User: The target is an RNA-binding protein from Cupriavidus: MSRLMLTNVDPDATDDDIHAFLRKYGLPDSNILEHLEGDGSRPSVVLTYDDVDAETLHKFAERIHHMFWRGRELVADVMHDRFA

The starting antibody Fv, with heavy (HC) and light (LC) chains each numbered sequentially, is: VH: EVQLQQSGPELVQPGASVKISCKTSGYTFTDYLVHWVKQSHGKSLEWIGGIDPDSGKASYKQSFKDKATLTVDKSSSTAYMELNSLTSEDSAVYYCATGGLAYWGQGTLVTVSA VL: DILLTQSPAILSVSPGERVSFSCRASQSVSSLLHWFQQRINGSPRLLIEYATKLASGIPSRFSGSGSGTDFTLTINSVESEDIADYYCQQQYSEPYTFGSGTKLEIK

Predicted structure:
Amino acid sequence: MSRLMLTNVDPDATDDDIHAFLRKYGLPDSNILEHLEGDGSRPSVVLTYDDVDAETLHKFAERIHHMFWRGRELVADVMHDRFA
Amino acid sequence: EVQLQQSGPELVQPGASVKISCKTSGYTFTDYLVHWVKQSHGKSLEWIGGIDPDSGKASYKQSFKDKATLTVDKSSSTAYMELNSLTSEDSAVYYCATGGLAYWGQGTLVTVSA
Amino acid sequence: DILLTQSPAILSVSPGERVSFSCRASQSVSSLLHWFQQRINGSPRLLIEYATKLASGIPSRFSGSGSGTDFTLTINSVESEDIADYYCQQQYSEPYTFGSGTKLEIK
Repeated sequence: MSRLMLTNVDPDATDDDIHAFLRKYGLPDSNILEHLEGDGSRPSVVLTYDDVDAETLHKFAERIHHMFWRGRELVADVMHDRFA
Repeated sequence: EVQLQQSGPELVQPGASVKISCKTSGYTFTDYLVHWVKQSHGKSLEWIGGIDPDSGKASYKQSFKDKATLTVDKSSSTAYMELNSLTSEDSAVYYCATGGLAYWGQGTLVTVSA
Repeated sequence: DILLTQSPAILSVSPGERVSFSCRASQSVSSLLHWFQQRINGSPRLLIEYATKLASGIPSRFSGSGSGTDFTLTINSVESEDIADYYCQQQYSEPYTFGSGTKLEIK
């Protein structure tokens, strides 16, 4: 089980929009997609993958990090300690 | 049904250029990268590059950066690859592919006369 | 560039036999390794994605295993329609690369 955090996601993007973008760059659909409310300044989502190892997920994060999508520059990180 | 229809075979002289088309249908054109792949006779497949149809941004294998140019036309859901300064080494079948390489065109044979 | 070495170059088996195709990467490609079939005069056809996931419309006699550097495609009971060339392909690092292929023949 590995988790990817996307920060600065367009708040109007649907779960399907997020998955379609990730599929375009080679990442399968996540098993779980959760929205984080945080302090509200930069919307975030956490994608949980049951069958994607951490090395593979790090490669995907590197691939999409700083991509401009739907008017925003994405921040992509693999979750620290894989459980947070 | 997803379809990728490539332009027909090309017979050309050394030094010429060709532009291969890949017309897509049956899916949302901007949802996937379009990749281009070379297959020389009796040899394996070689990735040339890929293009994001939404942004028009392309990436290339280094050996193809000065050989190939990838473009798209969103209004016709068509991807293009132009090969310049052709030599006999460029004679091959060229494929377009999309959907994470789940869908392939029928291939375009390019023959460069000796 | 990541080199994918497929062995053997030719597999020759009888109908109904189990056959395995080997693909070895020159460095780890994690699980970003895919398998393709190419019949004579045909375009490549995706069989397995992400090392183990059966692609849509592919018969369950096909399966994939491995991660990192060592990968295997298996046909658990070969049929005559499986006569083809088989390629592995990595999408871990650009340039994406294919193996040299293994030809499957039916005795």

Reply: All structures and binding changes here are computed predictions, not measurements.

User: HC Asp52 packs against target Lys24, forms a salt bridge with it and hydrogen-bonds to Tyr25, while LC Tyr92 rests on target Lys59. What's the likely effect of HC D52N/LC Y92F?

Reply: Likely a large loss in binding, so the starting design remains the parent sequence. No reliable pose emerges. Neutralising the partner of target Lys24 is a plausible cause, but the two substitutions can't be separated.

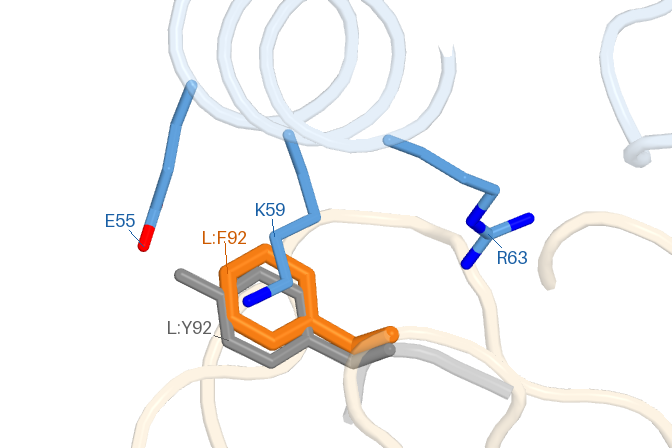
LC Y92F overlaid on the parent pose near target Glu55, Lys59 and Arg63, with the old side chain gray, the new one orange and target residues blue. In every panel, a dashed line is a polar contact in that particular model; some don't hold up in repeat predictions, and the text doesn't count them.

User: HC Leu33 lies against target Lys24 and Tyr25. LC Tyr50 touches target Pro28 and hydrogen-bonds to the Gly26 backbone. What's the verdict on HC L33F/LC Y50I?

Reply: Favourable: predicted binding improves, and this becomes the parent sequence. HC Phe33 keeps the same partners, and LC Ile50 meets target Pro28 without the hydrogen bond. HC Asp52 retains only its salt bridge. Better nonpolar fit at either site may outweigh those losses.

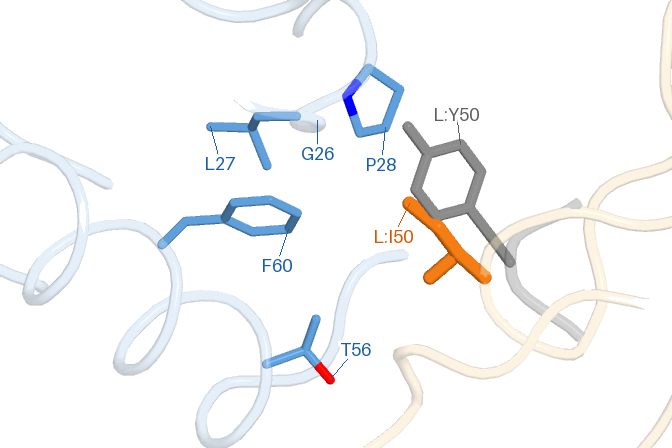
LC Y50I near target Gly26, Pro28 and Phe60.

User: LC Lys53 also touches target Pro28. Is the LC K53M variant a weaker or stronger partner?

Reply: Stronger, the prediction suggests, and it is carried forward. LC Met53 still contacts target Pro28, whose nonpolar ring probably suits an uncharged, flexible neighbour better than lysine.

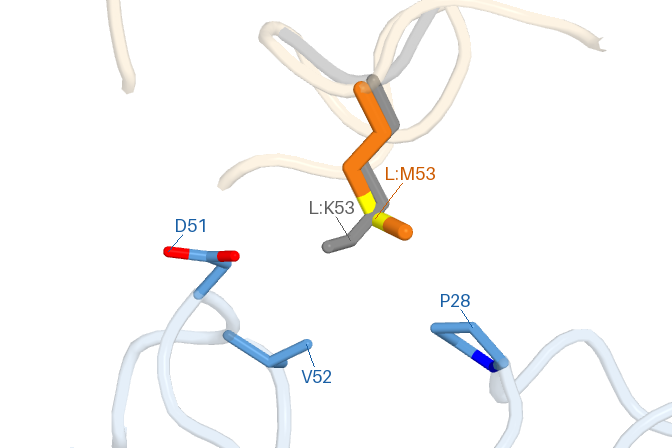
LC K53M near target Pro28, Asp51 and Val52.

User: LC Tyr92 now has both packing and a backbone hydrogen bond with target Lys59. What's the likely effect of LC Y92I?

Reply: Likely a large loss in binding. LC Ile92 keeps the packing but not the bond. The hydrogen bonds from LC Ser28 and Ser30 to target Glu55 and Thr56 also go, as does LC Leu32's contact with target Lys59. Branching near the backbone may unsettle the neighbouring loop.

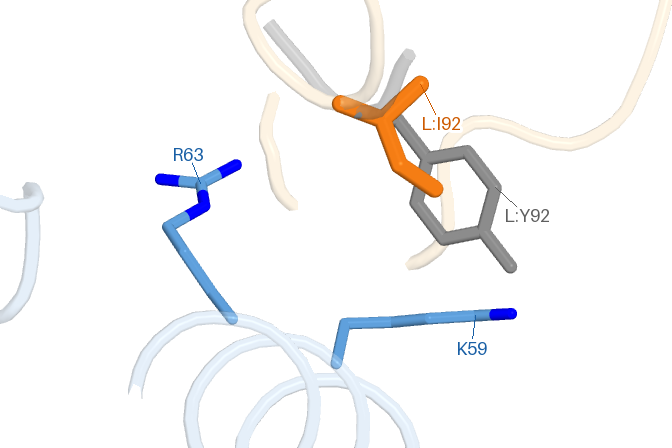
LC Y92I near target Lys59 and Arg63.

User: What's the verdict on LC Y92S, at that same contact with target Lys59?

Reply: Unfavourable, with weaker predicted binding. LC Ser92 only grazes target Lys59 and Arg63, and seems too short to replace the ring's packing.

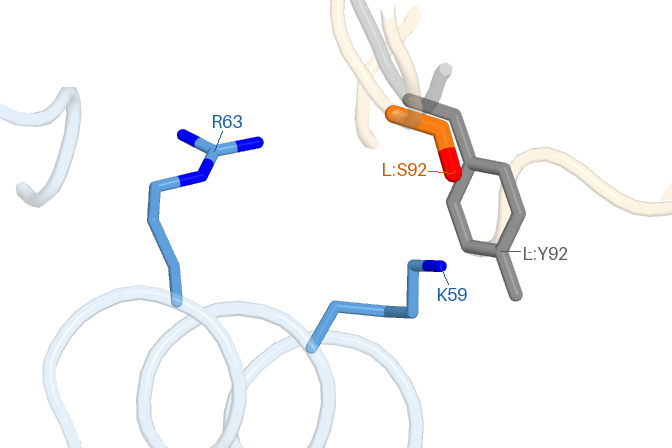
LC Y92S beside target Lys59 and Arg63.

User: LC Leu32, in CDR-L1, sits against the target's helical Thr56, Lys59 and Phe60. Is LC L32A a weaker or stronger partner?

Reply: Much weaker, as modelled. LC Ala32 hardly reaches target Thr56 and Phe60, and LC Ser28 loses its hydrogen bond. LC Glu49 gains a salt bridge to target Arg23 and LC Met53 reaches target Asp51, but these apparently can't replace the missing hydrophobic bulk.

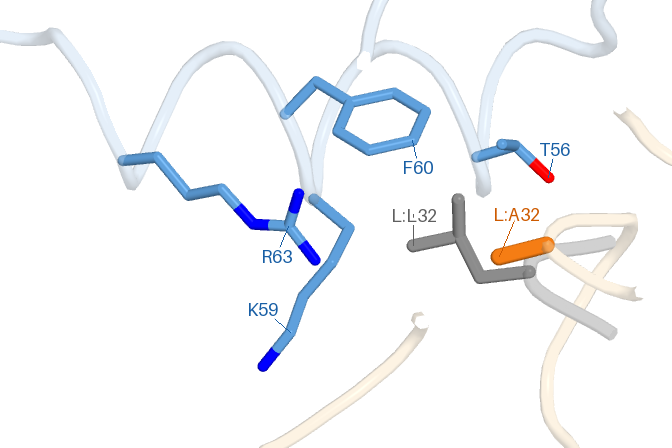
LC L32A near target Thr56, Lys59 and Phe60.

User: LC Ile50 rests on target Pro28. What's the likely effect of reverting it with LC I50Y?

Reply: Likely a loss in binding. LC Tyr50 contacts target Gly26 and Pro28 and regains its hydrogen bond, but LC Leu32 loses target Lys59. This supports isoleucine in its own right, perhaps because the larger ring disturbs nearby packing.

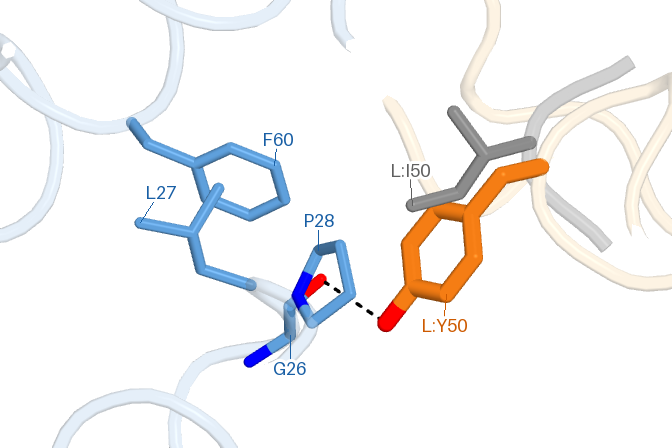
LC I50Y near target Gly26, Pro28 and Phe60.

User: HC Phe33 covers target Lys24 and Tyr25, and HC Asp52 pairs with that lysine. LC Ser31 hydrogen-bonds to target Asp53 and Thr56. What's the verdict on HC F33S/HC D52V/LC S31K?

Reply: Very unfavourable, with much weaker predicted binding and no dependable pose. Removing a ring, a charge and a small hydrogen-bonding group together probably weakens both chains' hold, though no single substitution can be blamed.

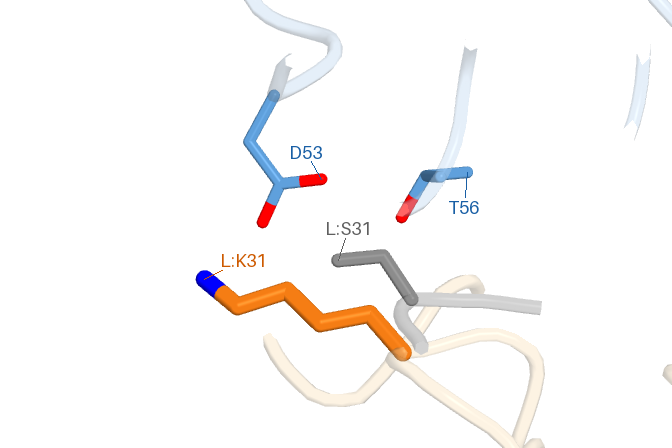
LC S31K near target Asp53 and Thr56.

User: LC Ser30 touches target Glu55 and hydrogen-bonds to Thr56, while LC Leu32 and Tyr92 meet the same helix around target Lys59. Is LC S30T/L32P/Y92G weaker or stronger?

Reply: Far weaker in the prediction, which can't place the complex reliably. Proline restricts the backbone and glycine removes a side chain, so both loop shape and packing may suffer.

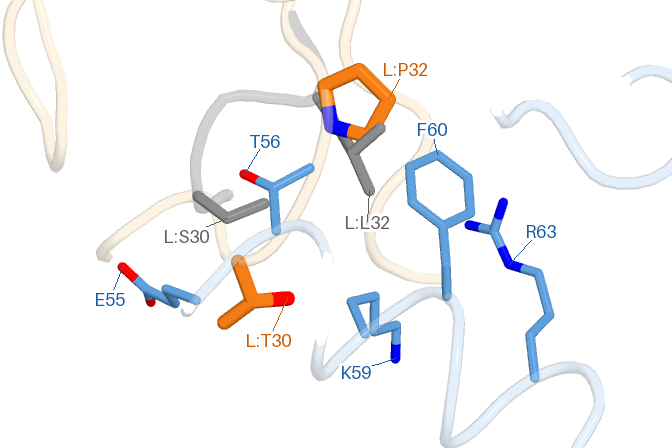
LC S30T/L32P overlaid on the parent pose near target Glu55, Thr56, Lys59 and Phe60.

User: LC Leu32 and Tyr92 share target Lys59. What's the likely effect of LC L32I/Y92F?

Reply: Likely a loss in binding. LC Ile32 keeps leucine's partners. LC Phe92 still lies on target Lys59, but its backbone hydrogen bond moves to target Arg63, and LC Ser28 loses its bond to target Glu55. These contacts don't clearly explain the drop.

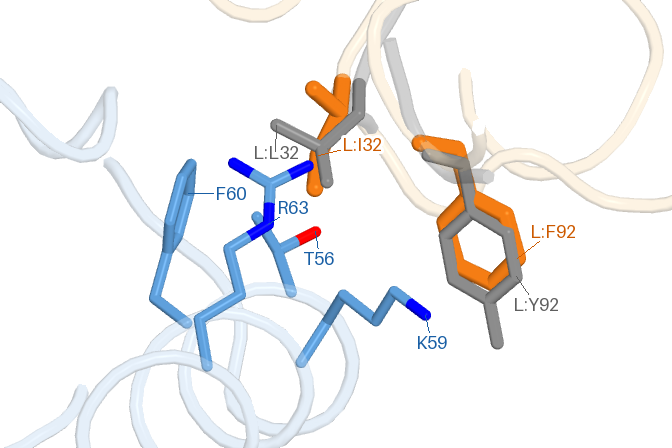
LC L32I/Y92F near target Thr56, Lys59, Phe60 and Arg63.

User: HC Tyr32 leans on target Arg23, LC Ser28 bonds to target Glu55, and LC Ile50 touches target Pro28. What's the verdict on HC Y32W/LC S28F/LC I50V?

Reply: Unfavourable, with much weaker binding expected. HC Trp32 spans target Arg23 and Lys24, LC Val50 keeps target Pro28, and LC Glu49 pairs with target Arg23, while LC Phe28 merely brushes target Glu55. The cause is unclear, but added contacts evidently don't guarantee improvement.

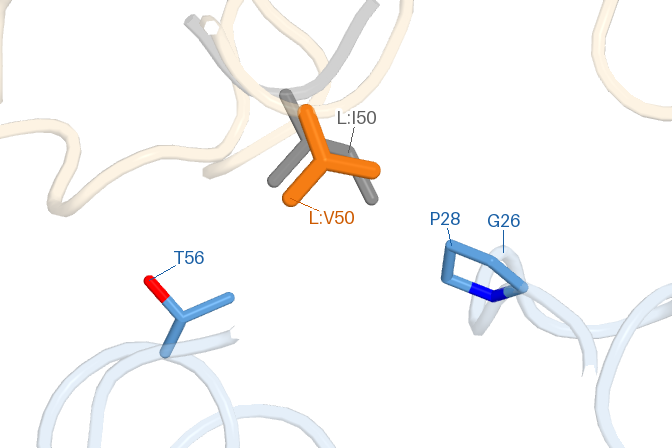
LC I50V near target Gly26, Pro28 and Thr56.

User: LC Tyr92 has its packing and backbone bond with target Lys59. Is LC Y92W a weaker or stronger partner?

Reply: Weaker, the prediction suggests. LC Trp92 preserves both interactions, while target Glu55 switches its hydrogen bond from LC Ser28 to LC Ser30. With isoleucine and serine also worse, tyrosine's particular shape may matter more than bulk.

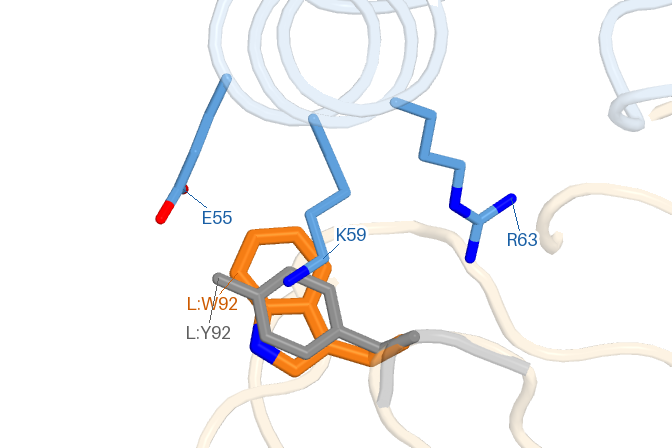
LC Y92W near target Glu55, Lys59 and Arg63.

User: HC Asp52 pairs with target Lys24, LC Ile50 meets target Pro28, and LC Tyr96 skims target Arg63. What's the likely effect of HC D52G/LC I50L/LC Y96W?

Reply: Likely a large loss in binding, with no trustworthy pose. The missing salt bridge is again a suspect, though either LC substitution could contribute.

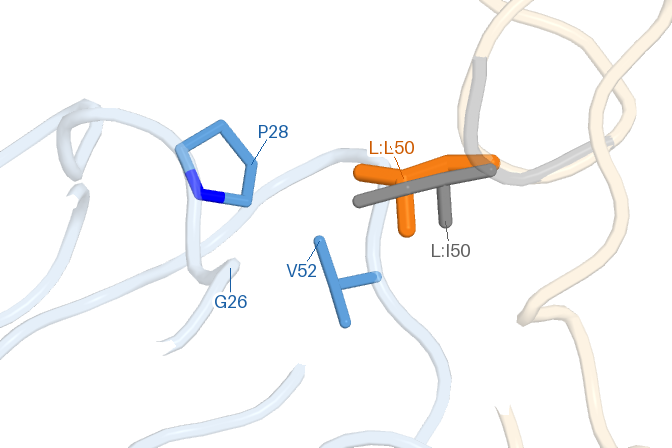
LC I50L overlaid on the parent pose near target Gly26, Pro28 and Val52.

User: In CDR-H1, HC Asp31 grazes target Lys24 and HC Tyr32 contacts target Arg23. LC Ser28 bonds to target Glu55. What's the verdict on HC D31G/HC Y32P/LC S28T?

Reply: Unfavourable: predicted binding falls sharply. HC Gly31 and Pro32 scarcely reach target Lys24, and LC Thr28 only brushes target Glu55. LC Glu49 gains its bridge to target Arg23, but HC Thr30 loses its backbone hydrogen bond to target Lys24, suggesting that glycine and proline reshape the loop.

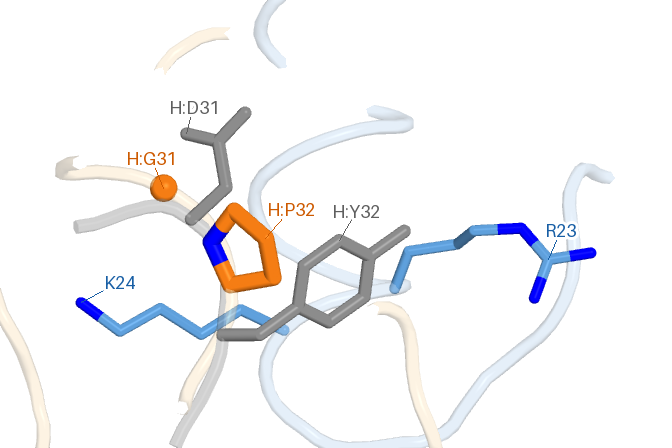
HC D31G/Y32P near target Arg23 and Lys24.

User: HC Tyr32 contacts target Arg23, while LC Ser30 and Leu32 together cover target Glu55, Thr56, Lys59 and Phe60. Is HC Y32E/LC S30T/LC L32I weaker or stronger?

Reply: Stronger, as modelled, making it the new parent sequence. HC Glu32 only skims target Arg23 and Lys24, and LC Thr30 and Ile32 keep their predecessors' contacts. LC Ser31 adds a hydrogen bond to target Thr56, and LC Tyr92 now makes its backbone bond with target Arg63, although LC Ser28 loses its bond. A closer fit to the helix or an acid near the basic patch could help, but neither is isolated.

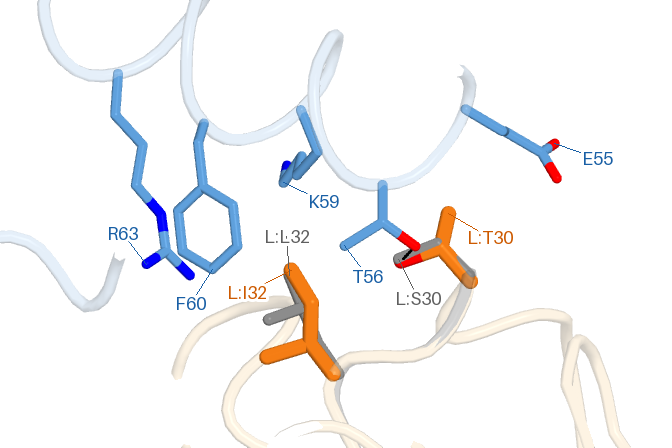
LC S30T/L32I near target Glu55, Thr56, Lys59 and Phe60.

User: LC Thr52 just reaches target Asp51. What's the likely effect of LC T52S?

Reply: Likely no real change, so the parent sequence stays. LC Ser52 has no consistent target contact, as might be expected at the interface's edge.

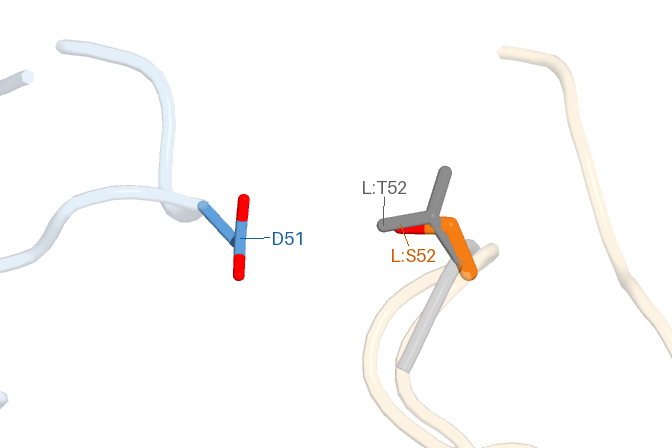
LC T52S near target Asp51.

User: HC Glu32 skims target Arg23 and Lys24, HC Asp52 pairs with that lysine, and LC Tyr92 engages target Lys59 and Arg63. What's the verdict on HC E32D/HC D52G/LC Y92V?

Reply: Unfavourable, with far weaker predicted binding and no reliable pose. Losing both the salt bridge and the tyrosine ring is a plausible explanation.

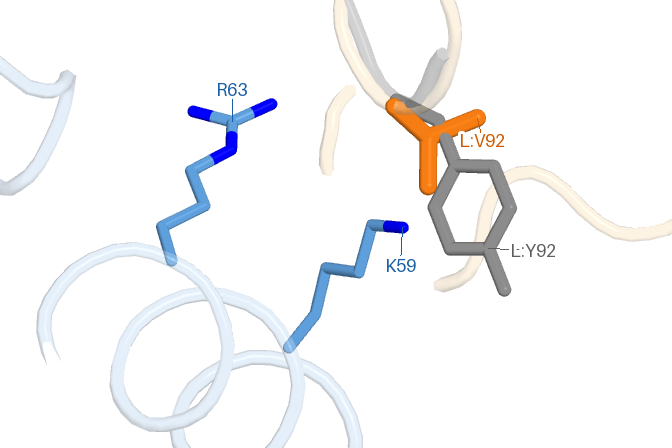
LC Y92V overlaid on the parent pose near target Lys59 and Arg63.

User: Which design is best overall, and what does this target want?

Reply: The best carries HC Y32E/L33F and LC S30T/L32I/Y50I/K53M, and is predicted to bind far better than the start, with a confidently modelled interface: VH: EVQLQQSGPELVQPGASVKISCKTSGYTFTDEFVHWVKQSHGKSLEWIGGIDPDSGKASYKQSFKDKATLTVDKSSSTAYMELNSLTSEDSAVYYCATGGLAYWGQGTLVTVSA VL: DILLTQSPAILSVSPGERVSFSCRASQSVTSILHWFQQRINGSPRLLIEIATMLASGIPSRFSGSGSGTDFTLTINSVESEDIADYYCQQQYSEPYTFGSGTKLEIK

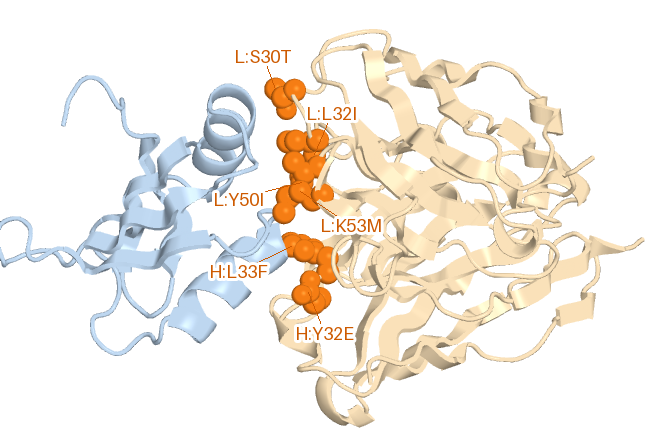
The whole complex, with the target pale blue, the binder pale orange and side chains that differ from the start as orange spheres.

Along the target helix from Glu55 to Arg63, the predictions favour small hydroxyl side chains at LC 30 and 31, isoleucine or leucine at LC 32, and tyrosine at LC 92, with LC Gln91 adding a backbone bond to target Arg63. Around target Pro28, they prefer nonpolar residues: isoleucine over tyrosine at LC 50, and methionine over lysine at LC 53.

At target Lys24 and Tyr25, they favour a hydrophobic residue such as phenylalanine at HC 33, an aspartate at HC 52 for the salt bridge, and an intact backbone bond from HC Thr30, although that evidence comes from combined substitutions. LC 52 tolerates serine, and LC Ser28's hydrogen bond appears dispensable.

The predictions argue against shrinking LC 32 or replacing LC Tyr92 and, less directly, against removing the charge at HC 52 or putting proline or glycine into the contacting loops.